# An antibody Fv against a putative sterol carrier protein

A phenylalanine sits on a helix of this target, a putative sterol carrier protein from Flammeovirgaceae (possibly one domain of it), among valine, methionine and threonine side chains. An antibody Fv covers this patch and nearby loops. All structures and binding outcomes here come from computation, not measurement.

Target: MENVTVEEIMKSYQVRFLKDKAEGKTLCIQFDISGEGGKAFTLQIQNGTLETIEGLEGNADCVMSATAENYIQLETGVLNPVTAMFTGKVKASNMLKVTEFTSLFRGFVSVKNEGLI

Starting design: VH: DVQLQESGPSLVKPSQTLSLTCSVTGDSVTNRLWSWIRKFPGNRLEYMGFVFNEKKKKYNPSLKSRISITRDTSKNQYYLDLNSVTTEDTATYYCANEDGDYWGQGTLVTVSA VL: DIVLTQSPATLSVTPGNSVSLSCRASQSVGEFLHWYQQKSHESPRLLIKYVLIRVSGIPSRFSGSGSGTDFTLSINSVETEDFGMYFCQQNTLFSTTFGGGTKLEIK

Modelled complex:
Amino acid sequence: MENVTVEEIMKSYQVRFLKDKAEGKTLCIQFDISGEGGKAFTLQIQNGTLETIEGLEGNADCVMSATAENYIQLETGVLNPVTAMFTGKVKASNMLKVTEFTSLFRGFVSVKNEGLI
Amino acid sequence: DVQLQESGPSLVKPSQTLSLTCSVTGDSVTNRLWSWIRKFPGNRLEYMGFVFNEKKKKYNPSLKSRISITRDTSKNQYYLDLNSVTTEDTATYYCANEDGDYWGQGTLVTVSA
Amino acid sequence: DIVLTQSPATLSVTPGNSVSLSCRASQSVGEFLHWYQQKSHESPRLLIKYVLIRVSGIPSRFSGSGSGTDFTLSINSVETEDFGMYFCQQNTLFSTTFGGGTKLEIK
Repeated sequence: MENVTVEEIMKSYQVRFLKDKAEGKTLCIQFDISGEGGKAFTLQIQNGTLETIEGLEGNADCVMSATAENYIQLETGVLNPVTAMFTGKVKASNMLKVTEFTSLFRGFVSVKNEGLI
Repeated sequence: DVQLQESGPSLVKPSQTLSLTCSVTGDSVTNRLWSWIRKFPGNRLEYMGFVFNEKKKKYNPSLKSRISITRDTSKNQYYLDLNSVTTEDTATYYCANEDGDYWGQGTLVTVSA
Repeated sequence: DIVLTQSPATLSVTPGNSVSLSCRASQSVGEFLHWYQQKSHESPRLLIKYVLIRVSGIPSRFSGSGSGTDFTLSINSVETEDFGMYFCQQNTLFSTTFGGGTKLEIK
């Protein structure tokens, strides 16, 4: 998995979104991705819909922070999530919300392997 | 290239503490989460826990009252201490990184009177 | 506590044939499911991480699939060096557990 960008990953969430599992749920996750190629964005889930918003918007249930390099490594399976969190390479303000978030999306590598992105 | 090597006793008496060392070469012990896994007779694997540093550790809840995993950055080693052992702690003990890329050869520890 | 149940316990196969090994989780682990091989007198060897990502150096005849609670390791055209134990592992922020294993043996 080469030449993956934060922009590509951010855009992938719409394809990865599990609408049926998100029915009746409200979740706001902010991504503060720093460094070369980083960007700030917000994923707002509301009752089975997903909106991607530029910037850190709304009242976040969780703020995820990482450098672009670490975020890309996390999403591409190079960096183990357990390792990422315990080493501080990826930080989350609410670990339970991270678990809820991941349950509403397919993995980046899975959808890329299927040719959907 | 990262290499891991277990060392320690092969025989421990019941009620004693089992203490093992993992020597790490090819990387700093500060750079990864380092784990212990054991394999019982009958081929069952059990994850025991990991250490990153003194504050960031995770232990299998079934072992939490008896286990300690620590590291020594000057020696580039990390350690397993398992208290109050019984014959049911007889197993092959492996050191490994948490990601599972690197494993030691394993060391058989027998707990018997 | 998340229990991983592997089936069958033993799978006999003639070299050249293909097999599928099953791993079922007692609750969803998402895509945080990994596969290990362990041959006699060797350490476990990571084959596939995150359901489908083959580790560098692992032959393409190994592949993984599944999500949530049901996972499969497939071996196309089994070779004699493939016989041994296979374990699934879940590795999440809250726990790490192994399945009970499947022994792959020559028929």

Antibody residues are marked VH or VL and numbered sequentially along each chain; unmarked residues belong to the target. Each variant is built on and compared with the working design, the best so far.

## The heavy chain around Phe86

VH Leu33 rests against Val82, Thr83 and Phe86, while VH Glu98 grazes Asn80 and Val82. What do VH Leu33Ile and VH Glu98Arg do together?

Result: Computed binding goes down sharply, and the complex cannot be modelled reliably. Isoleucine's branching or arginine's bulk and charge could be responsible.

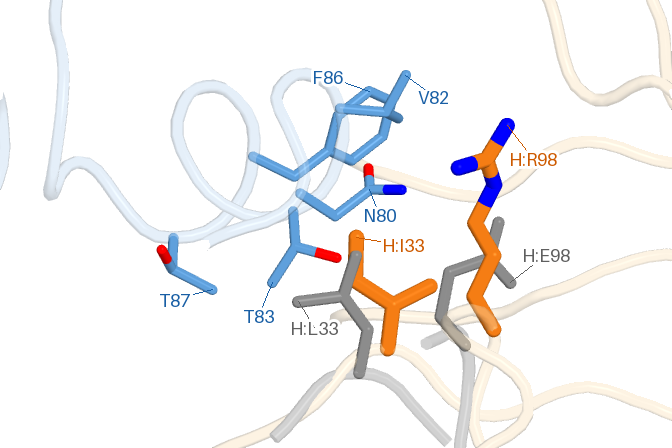
VH Leu33Ile and VH Glu98Arg near Asn80, Val82, Thr83 and Phe86, with old side chains gray, new ones orange and target residues blue. Dashes in these pictures mark polar contacts in a single prediction; only those that persist from model to model count as bonds in the text.

VH Phe52 contacts Thr87, and VH Lys56 lies against Phe86, hydrogen-bonding to its backbone. How does VH Phe52Asn with VH Lys56Ile fare?

Result: It is a poorer predicted binder. VH Asn52 takes over the backbone bond, VH Ile56 still touches Phe86, and VH Leu33 reaches Thr87. Replacing the bond may not make up for lost nonpolar surface.

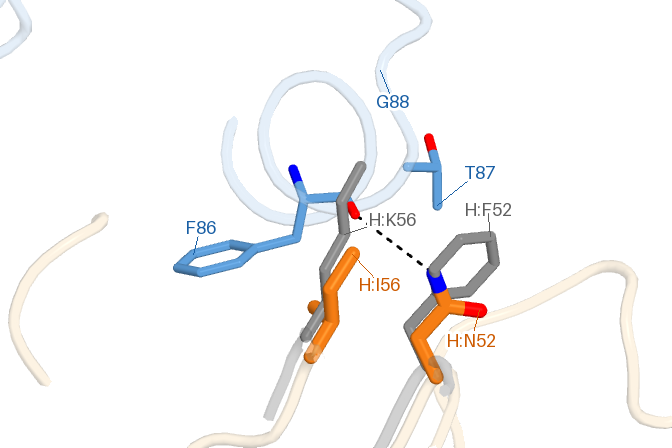
VH Phe52Asn and VH Lys56Ile beside Phe86 and Thr87.

VH Phe50 covers Val82 and Phe86, next to VH Phe52 on Thr87. What follows from VH Phe50Arg plus VH Phe52Trp?

Result: Predicted binding is reduced. Both keep their partners and tryptophan adds Phe86, but VH Lys56 loses its backbone bond. A charge against nonpolar side chains may be costly, as may the larger ring.

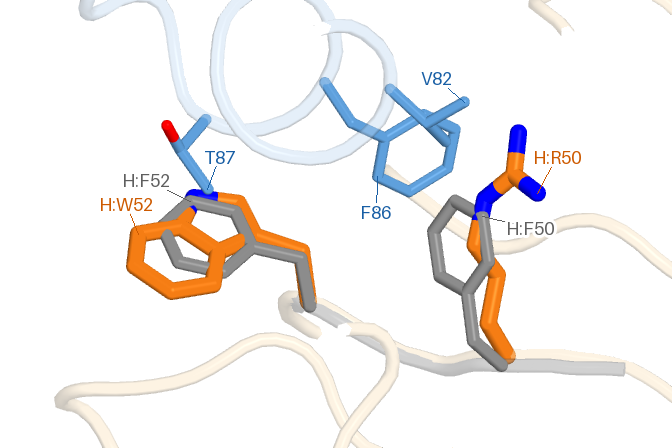
VH Phe50Arg and VH Phe52Trp with Val82, Phe86 and Thr87.

VH Asp99 hydrogen-bonds to Thr83. What if VH Asp99Asn accompanies VH Phe52Thr, which replaces the ring touching Thr87?

Result: This is expected to be a much weaker binder. VH Asn99 keeps the bond, but VH Thr52 only brushes Phe86, VH Lys56 leaves Phe86, and VL Asn91 loses its bond to Asn80. The interface seems to loosen broadly, through either change or both.

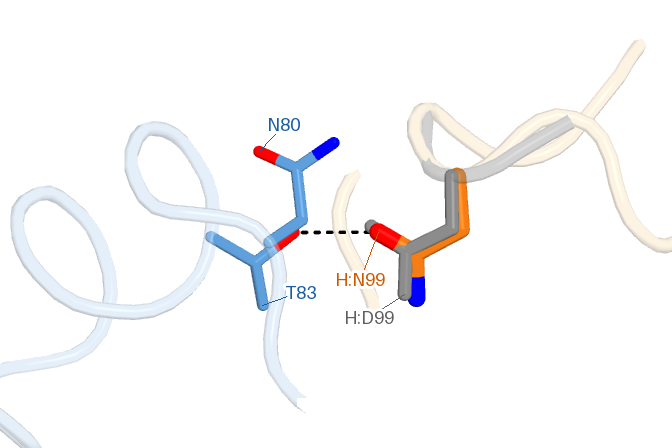
VH Asp99Asn beside Asn80 and Thr83.

## The light chain's edge and the nonpolar patch

Neither VL Gly30 nor VL Thr96 touches the target consistently. Do VL Gly30Ala and VL Thr96Asn matter?

Result: Computed binding goes up, and both enter the working design. VL Ala30 meets Thr102, while VL Asn96 makes no lasting contact. VL Leu93 gains Pro81 and Val98, although the VL Asn91 bond to Asn80 and the VL Phe94 contact with Thr99 disappear. The added methyl or a shifted loop might explain the gain.

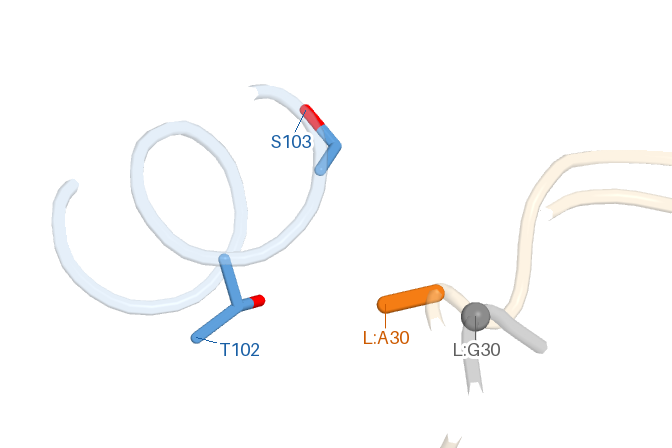
VL Gly30Ala near Thr102 and Ser103.

VL Glu31 lies along Arg106 and hydrogen-bonds to Ser110 and the Gly107 backbone; VL Leu52 touches Ser110. What about VL Glu31Ser with VL Leu52Thr?

Result: The pair is predicted to diminish binding. VL Thr52 gains a hydrogen bond to Ser110, but VL Ser31 merely skims Gly107, probably too short to replace glutamate's network.

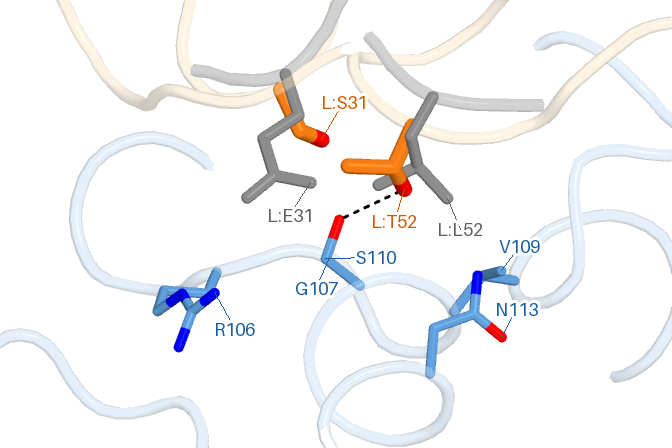
VL Glu31Ser and VL Leu52Thr near Arg106, Gly107 and Ser110.

VH Leu33 now contacts Val82 and Thr83, and VL Ser28 just reaches Ser103. How do VH Leu33Met and VL Ser28Arg perform?

Result: Predicted binding is greatly reduced, with no dependable docking arrangement. Both variants altering VH Leu33 suggest that its shape matters, but each also introduces an arginine.

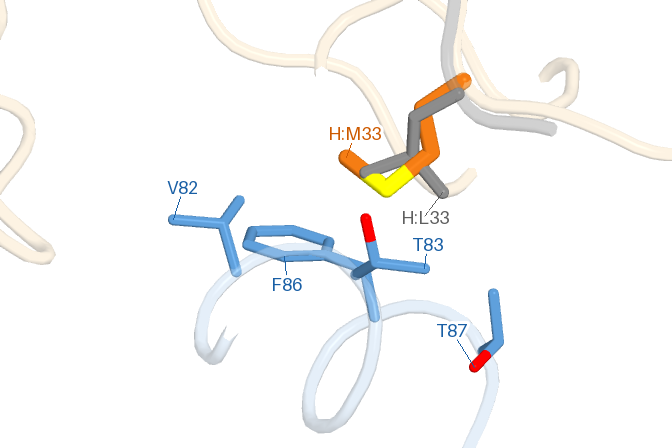
VH Leu33Met among Val82, Thr83, Phe86 and Thr87.

VL Leu93 nestles among Pro81, Val82, Met85, Met95 and Val98. What happens when VL Leu93Gln joins VL Glu31Phe, at the position bonded to Gly107 and Ser110?

Result: The variant is a far poorer predicted binder, and its placement is uncertain. Plausibly both are mismatches: an amide enters a nonpolar pocket, and a ring replaces a hydrogen-bond acceptor.

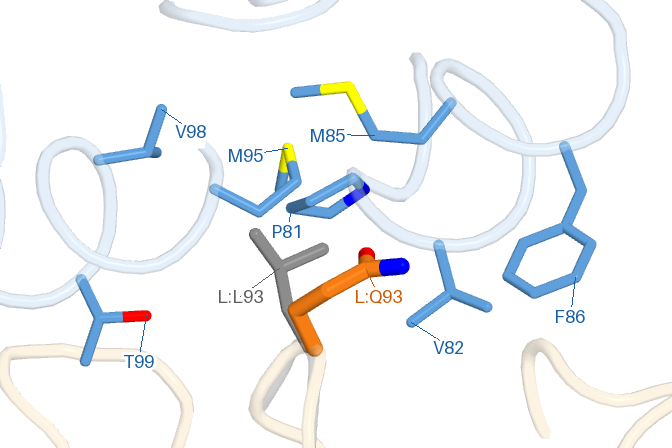
VL Leu93Gln among Pro81, Val82, Met85, Met95 and Val98.

VL Leu93 occupies that pocket, and VH Lys56 leans on Phe86. What is the effect of VL Leu93Ile with VH Lys56Tyr?

Result: Computed binding goes down steeply. VH Tyr56 still meets Phe86, but VL Ile93 retains only Met85 and Met95. Branching nearer the backbone may fill the pocket poorly, though the tyrosine could contribute.

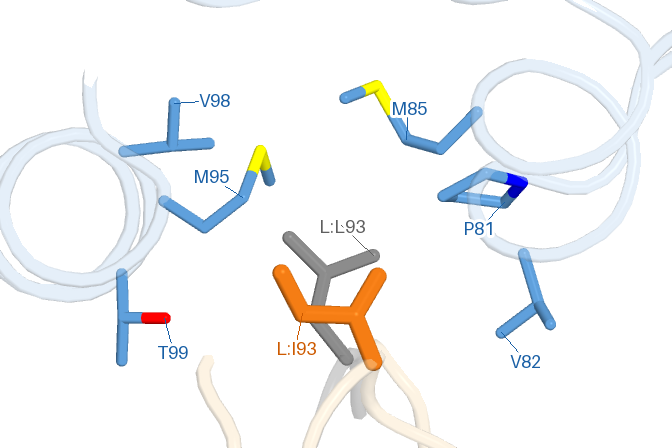
VL Leu93Ile with Pro81, Val82, Met85, Met95 and Val98.

## Around Asn80 and Met95

VH Glu98 has only glancing contact with Asn80 and Val82. What does VH Glu98Val do alone?

Result: It is predicted to boost binding and is carried forward. Valine only grazes Asn80 and Thr83, so contacts do not explain the gain. Removing a charge from a partly buried position may help.

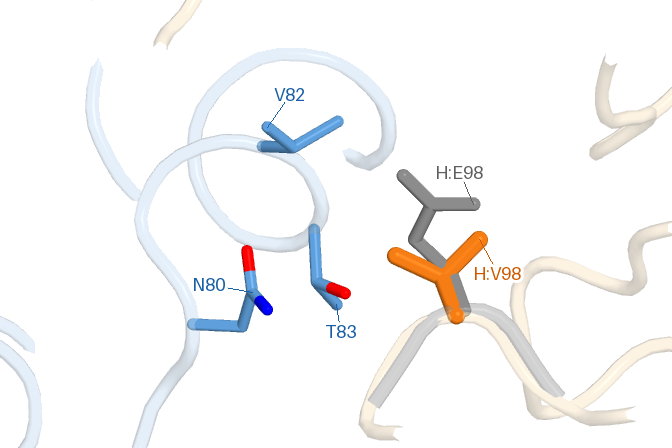
VH Glu98Val near Asn80, Val82 and Thr83.

VL Phe94 sits against Met95 and Leu96. How does adding a hydroxyl, VL Phe94Tyr, turn out?

Result: The variant is expected to be a weaker binder. Tyrosine holds no consistent contact, and VH Asp99 loses a hydrogen bond it now makes to Asn80. The hydroxyl probably suits these nonpolar neighbors poorly.

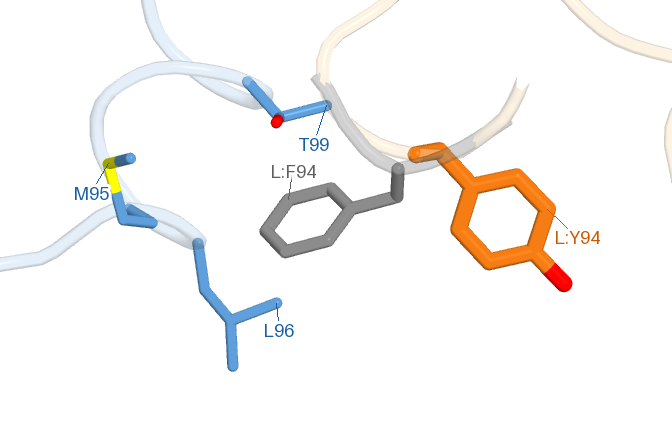
VL Phe94Tyr beside Met95, Leu96 and Thr99.

VL Phe32 contacts Pro81 and Thr102, while VL Asn91 scarcely reaches Asn80 and Val82. What comes of VL Phe32Leu with VL Asn91Gln?

Result: Predicted binding is improved, and both changes are kept. VL Leu32 only brushes Pro81, but VL Gln91 hydrogen-bonds to Asn80 and presses against Val82. VH Val98 also meets Val82, and VL Glu31 forms a salt bridge with Arg106. Glutamine's extra methylene plausibly supplies useful reach.

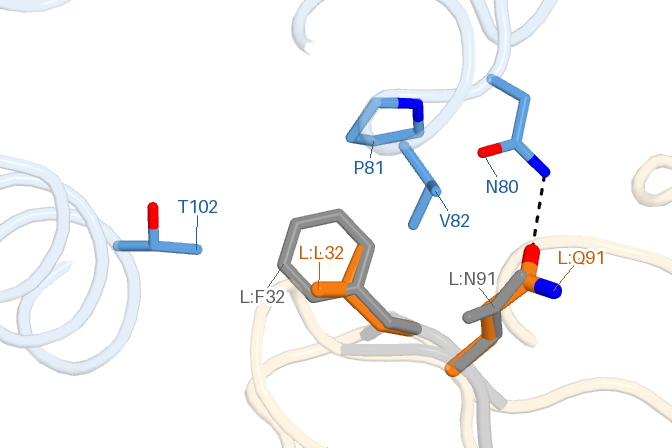
VL Phe32Leu and VL Asn91Gln around Asn80, Pro81, Val82 and Thr102.

## The rim near Thr87, Ser110 and Pro81

VH Phe52 still rests on Thr87. How does VH Phe52Val compare?

Result: Predicted binding is essentially unchanged, so the working design stays. Valine touches Phe86 instead, while VH Leu33 loses Val82 and Phe86. An aromatic ring seems dispensable here.

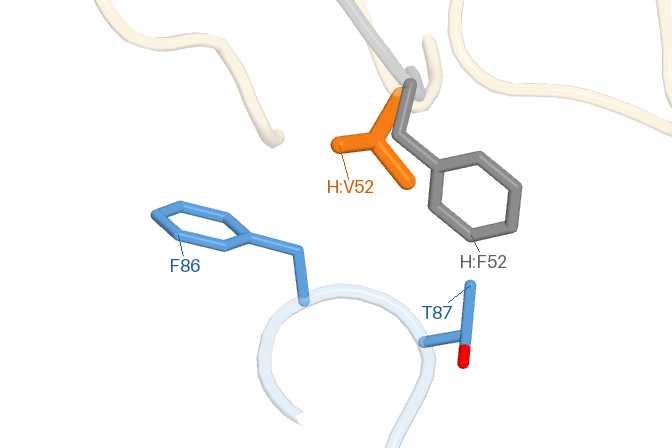
VH Phe52Val beside Phe86 and Thr87.

VH Lys58 lies against Phe86. Does VH Lys58Arg make a difference?

Result: Computed binding stays about level, and the change is not kept. Arginine touches Phe86 only lightly, suggesting that this contact contributes little.

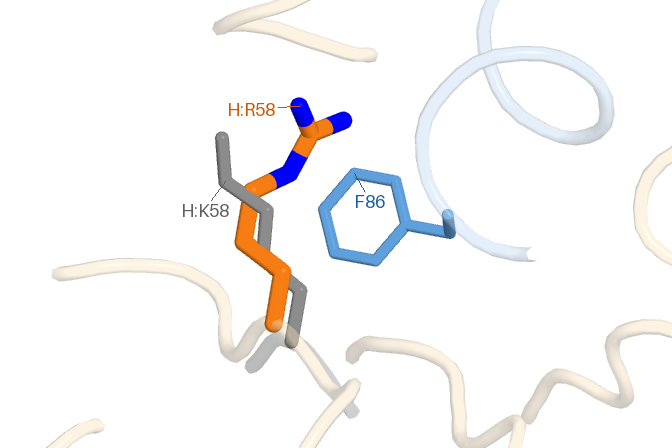
VH Lys58Arg next to Phe86.

VL Leu52 contacts Ser110 and Asn113, and VH Lys58 contacts Phe86. What about two aromatics, VL Leu52Phe and VH Lys58Tyr?

Result: This is a poorer predicted binder. VH Tyr58 makes no stable contact, VL Phe52 keeps only Ser110, and VL Leu93 loses Pro81. Either rigid ring may fit the rim awkwardly.

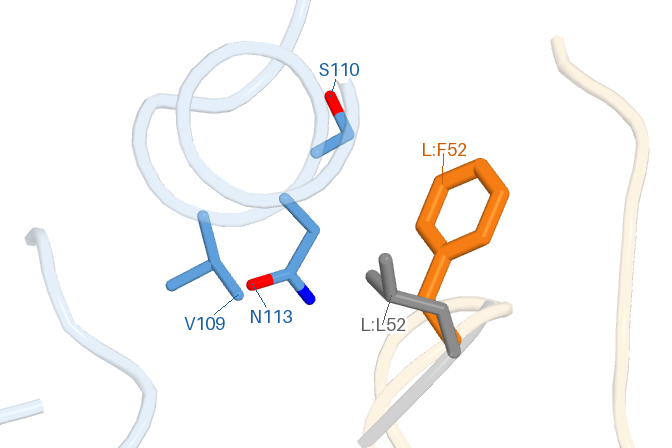
VL Leu52Phe near Val109, Ser110 and Asn113.

VL Glu31 engages Arg106, Gly107 and Ser110, and VL Leu93 fills its pocket. How does VL Glu31Asp with VL Leu93Phe fare?

Result: Computed binding goes down. Aspartate keeps the charge but only touches Gly107, losing the salt bridge and hydrogen bonds. VL Phe93 meets Met85, Phe86 and Met95 but leaves Pro81, Val82 and Val98. One is probably too short, the other too bulky.

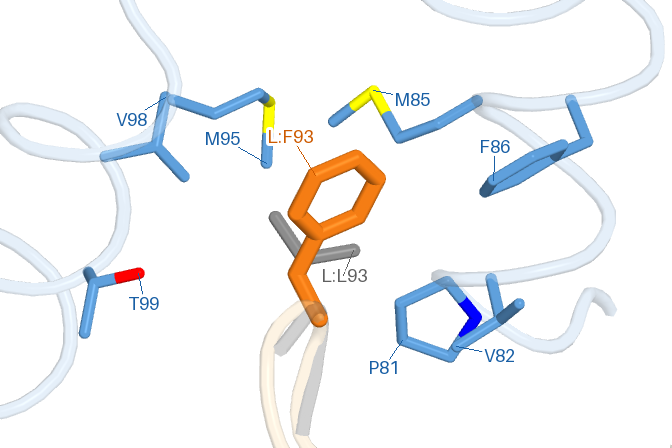
VL Leu93Phe with Pro81, Val82, Met85, Phe86, Met95 and Val98.

VH Phe52 touches Thr87, and VL Leu52 touches Ser110 and Asn113. What do VH Phe52Met and VL Leu52Ala do?

Result: Predicted binding is about the same, and neither is adopted. Methionine spans Phe86 and Thr87, alanine just skims Ser110 and Asn113, and VH Val98 loses Val82. Both positions appear tolerant, unless the effects cancel.

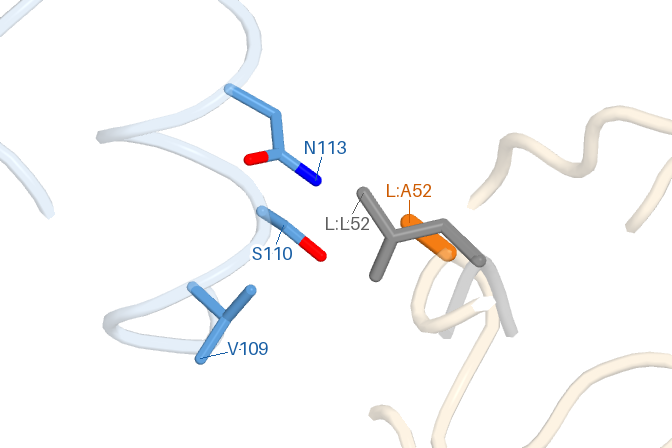
VH Phe52Met's partner change, VL Leu52Ala, near Val109, Ser110 and Asn113.

VL Leu32 makes slight contact with Pro81. What if VL Leu32Phe restores the original ring?

Result: Computed binding hardly moves, so leucine stays, although phenylalanine regains Pro81 and Thr102. This points to VL Asn91Gln as the source of that pair's earlier gain.

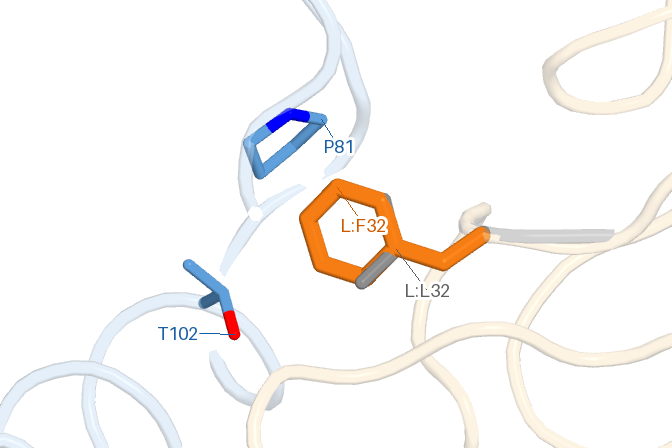
VL Leu32Phe beside Pro81 and Thr102.

## The whole interface

The best design carries VH Glu98Val and VL Gly30Ala, Phe32Leu, Asn91Gln and Thr96Asn. It is expected to be a much stronger binder than the start, and its interface is modelled with confidence.

Final design: VH: DVQLQESGPSLVKPSQTLSLTCSVTGDSVTNRLWSWIRKFPGNRLEYMGFVFNEKKKKYNPSLKSRISITRDTSKNQYYLDLNSVTTEDTATYYCANVDGDYWGQGTLVTVSA VL: DIVLTQSPATLSVTPGNSVSLSCRASQSVAELLHWYQQKSHESPRLLIKYVLIRVSGIPSRFSGSGSGTDFTLSINSVETEDFGMYFCQQQTLFSNTFGGGTKLEIK

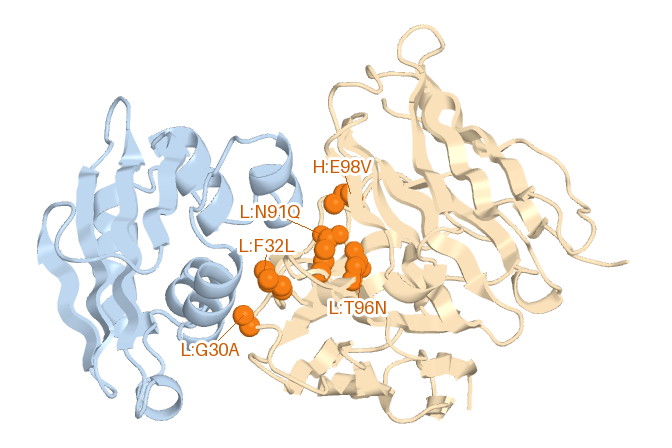
The final complex, with the target pale blue, the binder pale orange and side chains that differ from the start as orange spheres.

The predictions favor closely fitting nonpolar side chains over the target's helical patch: VH Leu33 and VH Phe50 at Val82 and Phe86, VL Leu93 between Pro81, Met85 and Val98, and VL Phe94 at Met95 and Leu96. They prefer valine to glutamate at VH position 98. Polar partners need reach: VL Gln91 joins VH Asp99 at Asn80, and VL Glu31 spans Arg106, Gly107 and Ser110.

There is latitude for nonpolar residues at VH position 52, leucine or phenylalanine at VL 32, and lysine or arginine at VH 58. The predictions disfavor a hydroxyl on VL Phe94. They also caution against replacing VH Leu33, VL Leu93 or VL Glu31, even with close relatives, though that evidence comes entirely from paired changes.